A nanobody against a DUF6292 protein from Amycolatopsis

The surface this nanobody covers is a strand rich in leucine and valine, flanked by loops with charged and aromatic side chains. It belongs to a DUF6292 domain-containing protein from Amycolatopsis, shown here as what may be a single domain. Every structure and binding effect below is inferred by computation, not observed.

Target: MDIDDSTPQWRRLCHYVSEVAVAVGVGPEACCCSPDTRANAYIAVEHRIPRYAERDVALLWDEENGWAVAVETGCGEDLLVLHYLDGEITPAPDVVADFLDSVVLSTPAATPHPIG

Starting nanobody: QVQLQESGGGLVMTGGSLRLSCAVSGRIFSNDTIAWFRQAPGKEREFVSGMRWSDGSTYSADSVKDRFTISRDKTKNTVYLQMNSLKPEDTAVYYCAALTLIGGRIIFDAEFYLYWGQGTQVTVSS

Computed backbone of the complex, before any changes:
């Protein structure tokens, strides 16, 4: 768990995250890998979620929960998780790209009664 | 994902007490927040009280903090809202709602709550 930026495990994680970034249409400059106790990796994506159209969207990864799609709440560093990707913790990059697309398409501008 | 079912609503006299239950089923994450909202006729939903699942920390709106208490039973995956000293202005449909947040705050804005129960009516008569 105590990974610094010089270990082989750290470099392997950053490489995997960069491959996912490519699959979702952004470059390595959109990636941030962190060894702290929050999220282990972050990819800023250009996708928009209709329900949260004015909020930045990110992919998050950690070794306990795998990938998630989240939006910024605008308050501190809080991130609202919309969905976790079920299954493998480190799936193929194409799987993550498909997951992101599915969340964008399914997050419900289309569900007129999600409240109530 | 998570499903929420409220129960315990009903008719009660001013000054009375009522306890609402929110049964939580499906997948619960440690970083989930479970909160109660209420909606009176013609008004928008308003935050009542919320709890972080991981450590049980809570926050209640100023208008109810001296009268309402949120709690949980981890073995039953149930969140409760104990409502004391009820007033006619507490009349509303009460909803249990959930979100997952990376961060430490309890969010008061209903827009960010992704999962909602169907609601339970509370009516306080004079």
């Amino acid at each position: 768990m105590d990974i610094d930026d010089s270990t082989p495990q750290w470099r392997r994680l950053c490489h995997y995250v960069s491959e996912v970034a490519v699959a979702v249409g952004v470059g390595p400059e959109a990636c941030c890998c962190s060894p702290d106790t929050r999220a282990n990796a972050y990819i800023a994506v250009e996708h928009r979620i209709p329900r949260y159209a004015e909020r930045d969207v990110a992919l998050l990864w950690d070794e306990e929960n795998g990938w998630a799609v989240a939006v910024e709440t605008g308050c501190g560093e809080d991130l609202l998780v919309l969905h976790y990707l079920d299954g493998e913790i480190t799936p193929a990059p194409d799987v993550v790209a498909d997951f992101l697309d599915s969340v964008v398409l399914s997050t419900p501008a289309a569900t007129p009664h999600p409240i109530g | 994902q998570v499903q929420l079912q409220e129960s315990g609503g009903g008719l009660v006299m001013t000054g009375g007490s009522l306890r609402l239950s929110c049964a939580v089923s499906g997948r619960i994450f440690s970083n989930d927040t479970i909160a109660w909202f209420r909606q009176a006729p013609g008004k928008e939903r308003e935050f009542v009280s919320g709890m972080r699942w991981s450590d049980g920390s809570t926050y209640s709106a100023d208008s109810v903090k001296d009268r309402f208490t949120i709690s949980r039973d981890k073995t039953k995956n149930t969140v409760y809202l104990q409502m004391n000293s009820l007033k006619p202005e507490d009349t509303a449909v009460y909803y249990c709602a959930a979100l997952t947040l990376i961060g430490g705050r309890i969010i008061f804005d209903a827009e960010f709550y992704l999962y909602w129960g169907q609601g339970t009516q509370v009516t306080v008569s004079s």

Residues are numbered sequentially along each chain, without an antibody numbering scheme. The nanobody's CDR3 lies along target residues Leu79 to Leu82, while its CDR1 meets target Tyr84 and Asp86. All substitutions are in the nanobody. Each variant is built from and compared with the incumbent, the best design so far.

Problem. What happens with histidine in place of Ile102 and serine in place of Tyr113, both in CDR3?

Solution. A large loss of affinity is predicted. In the incumbent, Ile102 pairs backbone to backbone with target Leu79 and rests against target Val81, while Tyr113's backbone hydrogen-bonds to target Arg51. The variant cannot be placed reliably. Polar histidine may suit the greasy valine poorly, though either substitution could be responsible.

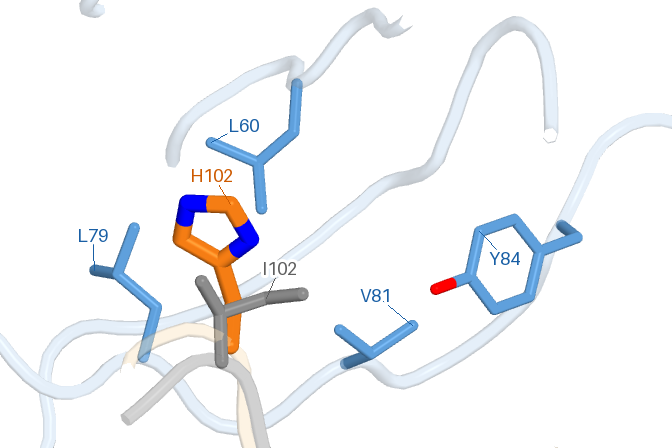
Histidine in place of Ile102 near target Leu79 and Val81, with the old side chain gray, the new orange and target residues blue. Throughout, dashed lines are the polar contacts of just the one model drawn; the text counts only contacts that most of the models share.

Problem. How does CDR3 fare with leucine in place of Thr100 and valine in place of Ile102?

Solution. The pair is expected to reduce affinity. Both original residues make backbone hydrogen bonds to the target strand and touch its Val81. The variant's binding geometry is uncertain, but the shorter valine might cover that patch less well.

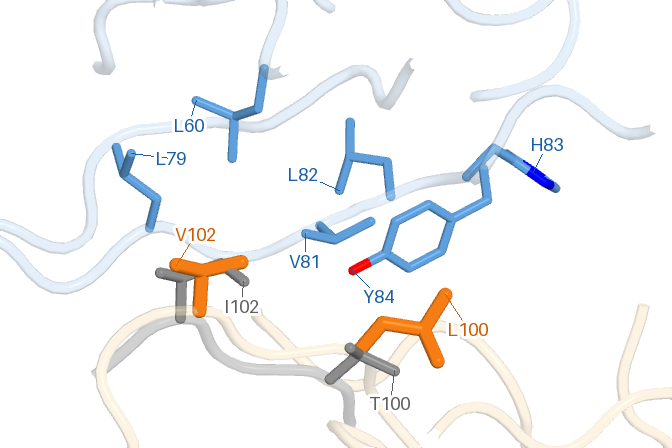
Leucine in place of Thr100 and valine in place of Ile102, near target Leu79, Val81 and Tyr84.

Problem. Suppose leucine in place of Thr100 comes with tryptophan in place of Phe112, also in CDR3?

Solution. This is computed to be unfavorable. Phe112 lies against target Arg55 and Leu80, where the larger indole may not fit. With no dependable structure for the variant, that remains conjecture.

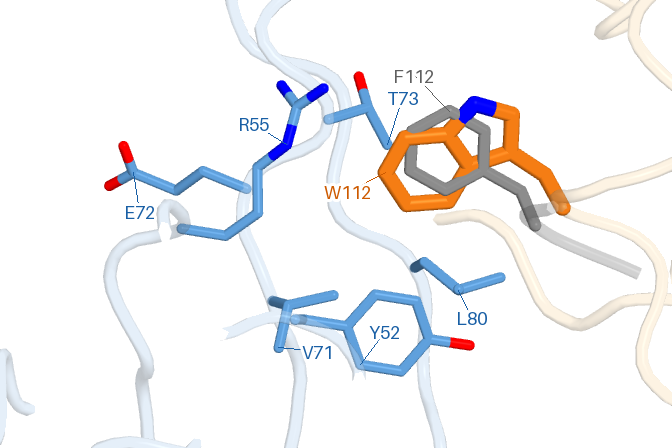
Tryptophan in place of Phe112, near target Arg55, Thr73 and Leu80.

Problem. What of arginine in place of Leu99 and leucine in place of Tyr113, both in CDR3?

Solution. The variant is much less likely to bind, by the model. Leu99 makes a hydrophobic contact with target Leu80, a poor setting for a charge. The new arrangement is unresolved, and removing the tyrosine may also matter.

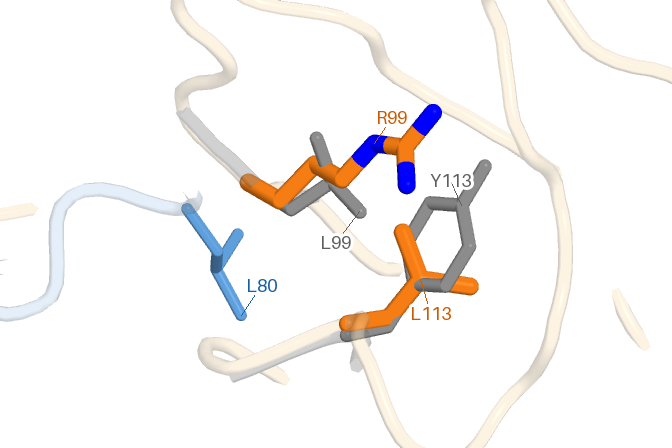
Arginine in place of Leu99 and leucine in place of Tyr113, with target Leu80.

Problem. Consider serine in place of both Gly104 and Tyr113 in CDR3. What follows?

Solution. A predicted loss follows, with no trustworthy placement. Gly104 only grazes target Asp78, and Tyr113 bonds through its backbone, which serine also has. The contacts do not explain this result.

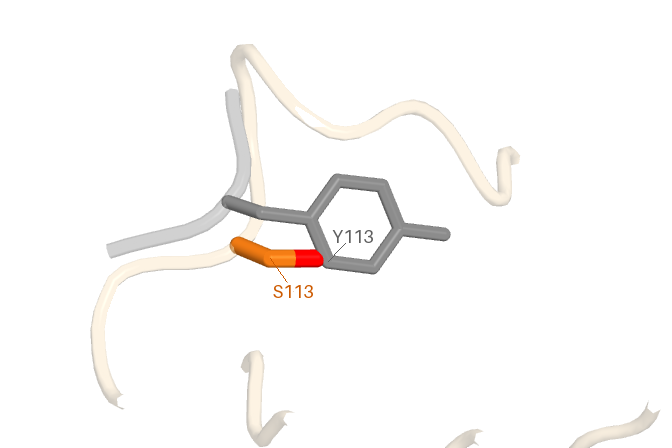
Serine in place of Tyr113, with no target residue near enough to draw.

Problem. How do aspartate in place of Leu101 and phenylalanine in place of Tyr115, both in CDR3, compare?

Solution. They are expected to reduce affinity sharply. Leu101 sits against target Asp78, Leu79 and Leu80, whereas Tyr115 just brushes target Leu82. The variant's position is uncertain, but a carboxylate beside another acid and greasy side chains is a plausible liability.

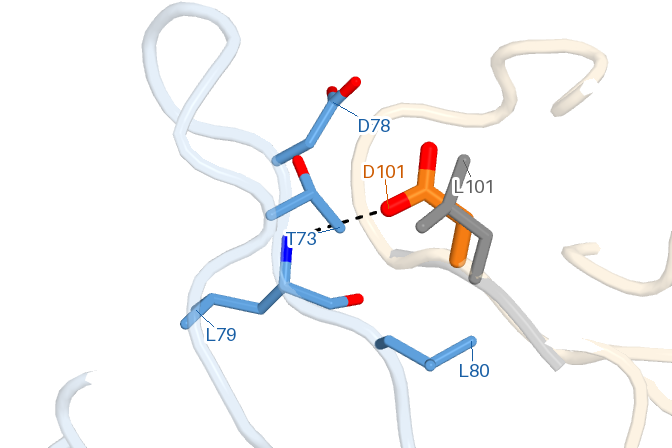
Aspartate in place of Leu101, near target Asp78, Leu79 and Leu80.

Problem. What if phenylalanine in place of Tyr115 accompanies asparagine in place of Phe29 in CDR1?

Solution. Predicted affinity is essentially unchanged. Phe29 leans on target Tyr84, while asparagine only skims it and target Asn65. Phe115 finds no lasting contact, and nanobody Gln1 loses its hydrogen bond to target His83. These peripheral contacts seem to matter little here, and the starting design remains the incumbent.

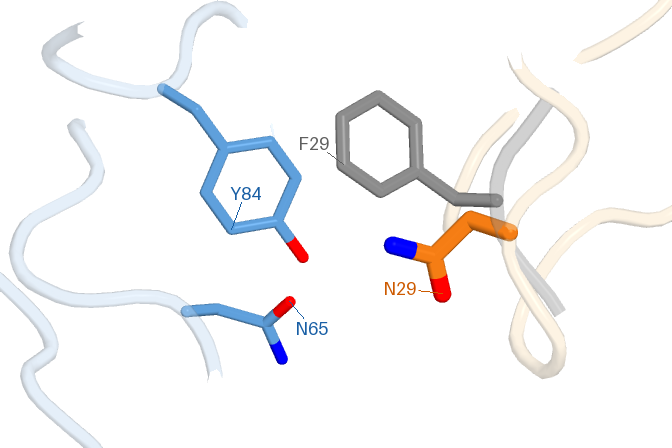
Asparagine in place of Phe29, near target Asn65 and Tyr84.

Problem. What comes of isoleucine in place of Thr100 and arginine in place of Gly103 in CDR3?

Solution. The model makes binding less likely and settles on no clear arrangement. Thr100 pairs with target Val81, and Gly103 lies just within reach of target Asp78. Arginine might seem to suit that acid, but replacing glycine could strain the loop; isoleucine's share is unknown.

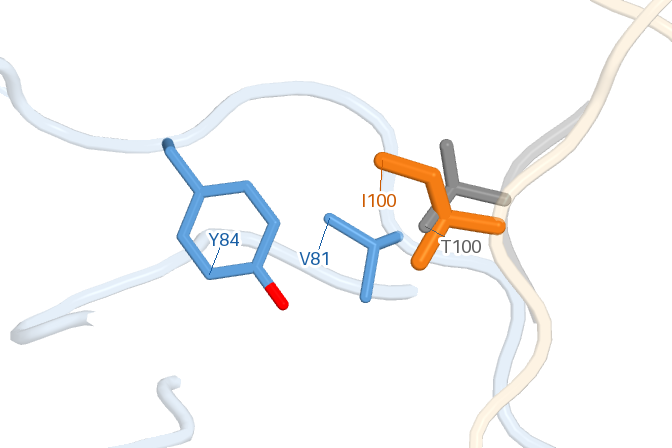
Isoleucine in place of Thr100, near target Val81 and Tyr84.

Problem. And arginine in place of Ile102, with phenylalanine in place of Ala110 in CDR3?

Solution. The combination is computed to be unfavorable. Ala110 has no persistent target contact, while Ile102 covers target Val81. Putting a charge on that hydrophobic patch may be costly, although the variant cannot be positioned well enough to tell.

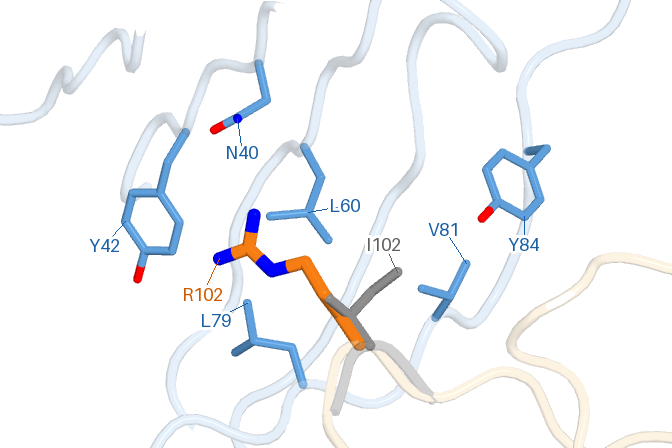
Arginine in place of Ile102, near target Leu60, Leu79 and Val81.

Problem. What is the effect of phenylalanine in place of Arg105 and tyrosine in place of Ile107 in CDR3?

Solution. The pair is expected to enhance affinity. Phe105 gives up arginine's salt bridge to target Asp78, but still lies against that residue and target Cys75, and adds a backbone hydrogen bond to Asp78. Ile107 scarcely reaches target Thr73; Tyr107 covers Thr73, Cys75 and Asp78 and hydrogen-bonds to Thr73 and Asp78. Nanobody Gly104 also gains a backbone bond to Asp78, while Leu101 leaves target Leu80. Broad rings and hydrogen bonds apparently outweigh the lost charge pair. This variant becomes the incumbent.

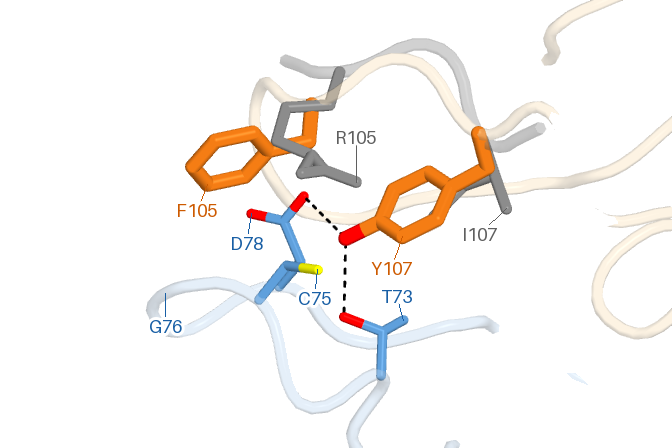
Phenylalanine in place of Arg105 and tyrosine in place of Ile107, near target Thr73, Cys75 and Asp78.

Problem. What about isoleucine in place of Phe112 and proline in place of Tyr113?

Solution. The predicted loss is large. Phe112 now spans target Arg55, Thr73 and Leu80, while Tyr113 hardly meets target Arg51. No reliable complex emerges. Isoleucine lacks the flat ring, and proline may distort the loop.

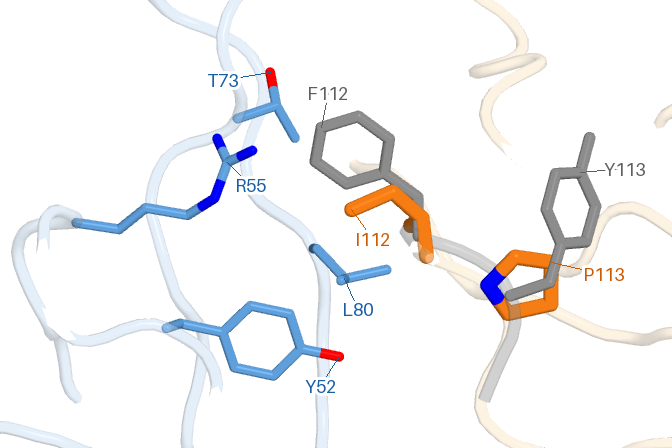
Isoleucine in place of Phe112 and proline in place of Tyr113, with target Arg55, Thr73 and Leu80.

Problem. How does leucine in place of Thr100 fare with phenylalanine in place of Leu114 in CDR3?

Solution. This variant is more likely to bind, by the model. Leu100 keeps threonine's backbone pairing and contact with target Val81. Leu114 touches target Tyr52 and Leu82; the ring also reaches target Arg51, His83 and Thr107, suggesting a better-filled recess. Nanobody Gln1 and Arg27 settle against target Tyr84, and Tyr115 bonds to the backbone of target Leu82, though Glu111 loses its bond to target Arg51 and Phe112 leaves target Leu80. Both substitutions enter the incumbent, with neither isolated as the cause.

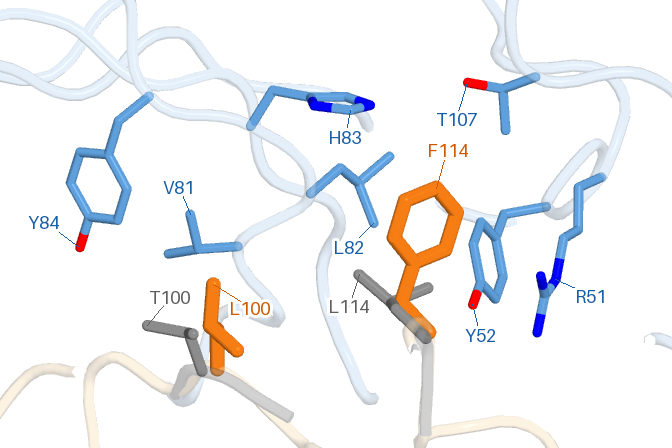
Leucine in place of Thr100 and phenylalanine in place of Leu114, near target Tyr52, Val81, Leu82 and His83.

Problem. What happens with leucine in place of Ile102 and histidine in place of Phe112?

Solution. Affinity is expected to fall steeply. Ile102 holds the target strand at Leu79 and Val81, and Phe112 rests on target Arg55 and Thr73. The variant's geometry is unclear; altered branching or a smaller, more polar ring could each spoil the fit.

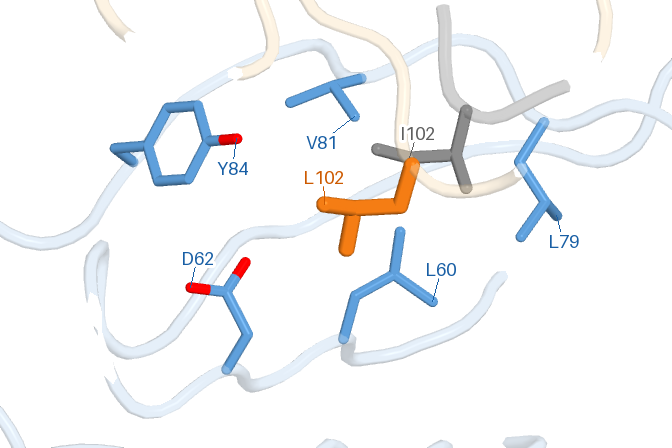
Leucine in place of Ile102, near target Leu60, Leu79 and Val81.

Problem. Take phenylalanine in place of Leu101 and leucine in place of Tyr115. What results?

Solution. The result is computed to be strongly unfavorable, with no credible placement. Leu101 adjoins target Asp78, where a ring may be too bulky. Leucine at 115 also cannot supply tyrosine's side-chain hydrogen bond to the backbone of target Leu82.

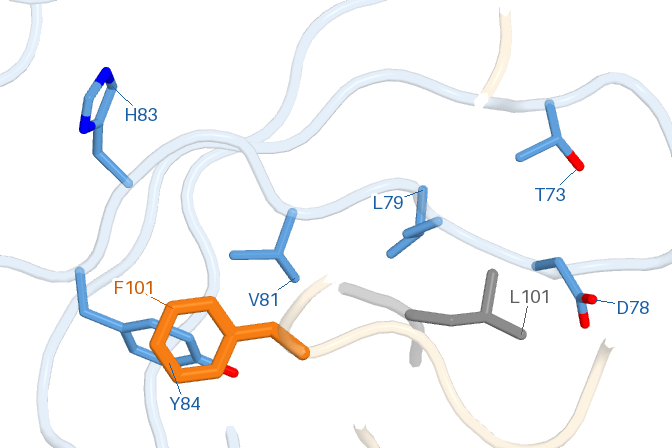
Phenylalanine in place of Leu101, laid onto the incumbent's pose near target Thr73, Asp78 and Leu79.

Problem. How does methionine in place of both Phe105 and Phe114 compare?

Solution. It gives a predicted loss. Met105 keeps target Asp78 but loses Cys75. Met114 keeps target Tyr52 and Leu82 but loses Arg51, His83 and Thr107. Nanobody Leu100 gains target Tyr84 and Glu111 regains its bond to target Arg51, yet flexible chains seem to cover these sites less well than rings.

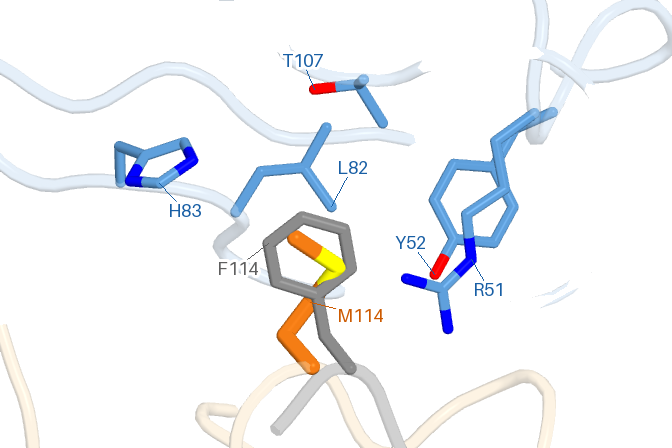
Methionine in place of Phe114, near target Arg51, Tyr52, Leu82, His83 and Thr107.

Problem. What of isoleucine in place of Asn31 in CDR1, with serine in place of Gly104?

Solution. A gain in affinity is predicted. Neither residue at 31 holds a steady target contact, and Ser104 keeps glycine's backbone bond to target Asp78. Nanobody Ser30 and Leu100 now meet target Tyr84, while Phe29 leaves it and target Asn65. The loops may have shifted subtly, but the contacts offer no clear explanation. This variant takes over as incumbent.

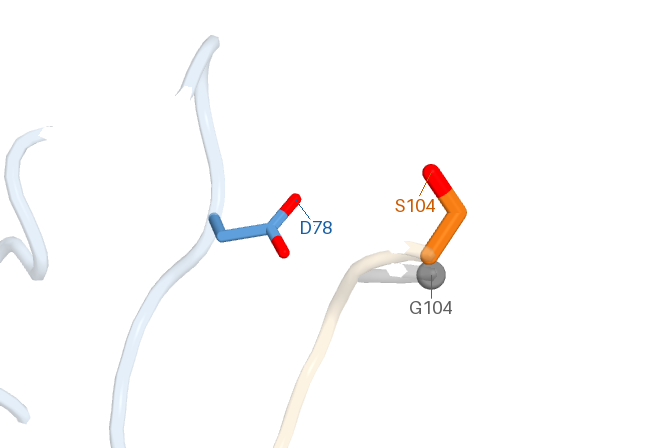
Serine in place of Gly104, beside target Asp78.

Problem. Suppose tyrosine stands in place of Leu101 and leucine in place of Ile102?

Solution. Binding becomes far less likely, by the model. Tyr101 touches target Leu80 instead of Asp78. Leu102 retains the backbone pairing with target Leu79 but loses Val81, and framework Tyr95 picks up target Pro114. Backbone pairing alone seems insufficient without well-fitting side chains.

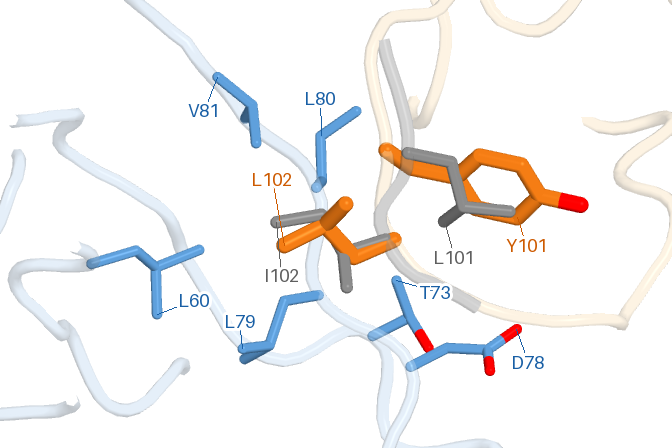
Tyrosine in place of Leu101 and leucine in place of Ile102, near target Asp78, Leu79, Leu80 and Val81.

Problem. What follows from isoleucine in place of Leu99 and alanine in place of Tyr113?

Solution. A large predicted loss follows, and the complex is poorly defined. Leu99 and Tyr113 only graze target Leu80 and Arg51, respectively, so direct contacts explain little. They may instead support the shape of CDR3.

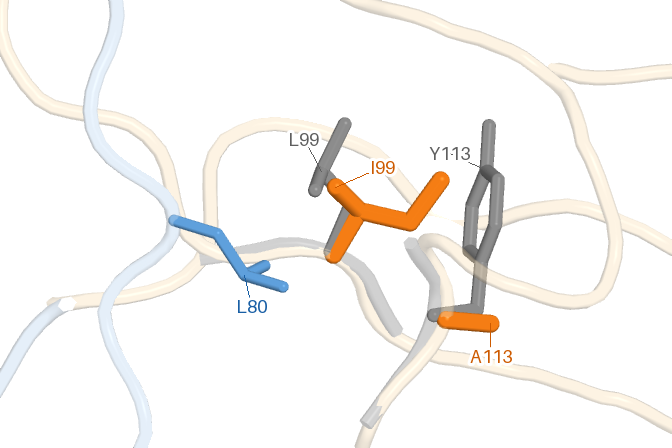
Isoleucine in place of Leu99 and alanine in place of Tyr113, laid onto the incumbent's pose with target Leu80.

The best design carries Ile31, Leu100, Ser104, Phe105, Tyr107 and Phe114. Its modelled interface is confident, and it is predicted to bind far better than the starting nanobody.

Final nanobody: QVQLQESGGGLVMTGGSLRLSCAVSGRIFSIDTIAWFRQAPGKEREFVSGMRWSDGSTYSADSVKDRFTISRDKTKNTVYLQMNSLKPEDTAVYYCAALLLIGSFIYFDAEFYFYWGQGTQVTVSS

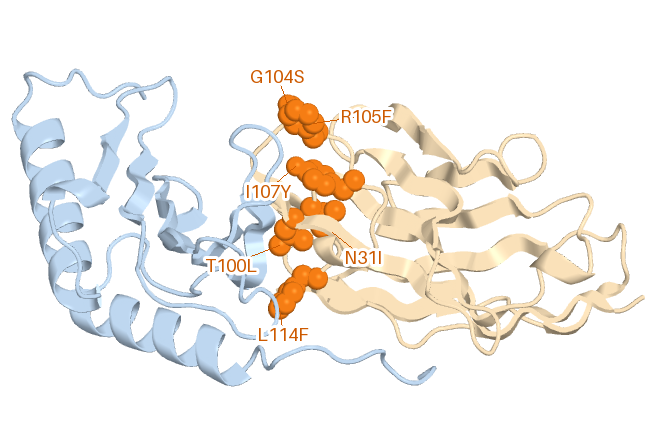
The final complex, with the target pale blue, the nanobody pale orange and side chains that differ from the start as orange spheres.

The predictions favor a CDR3 that pairs with the target strand at Leu79 and Val81, using leucine at nanobody positions 100 and 101 and isoleucine at 102. They favor aromatic side chains on either side: nanobody Phe105 and Tyr107 over the target's Thr73 to Asp78 loop, Phe112 against target Arg55, and Phe114 beside target Tyr52 and Leu82. Target Asp78 is served by hydrogen bonds without needing a salt bridge, while nanobody Arg27 and Glu111 pair with target Asp86 and Arg55 at the edges.

The predictions disfavor charges at nanobody positions 99, 101 and 102, rings at 101, and methionines at 105 and 114 together. Every variant replacing Leu99, Leu101, Ile102, Phe112 or Tyr113 is computed to be unfavorable, so these are best kept. Because substitutions always come in pairs, each single-position preference remains an inference.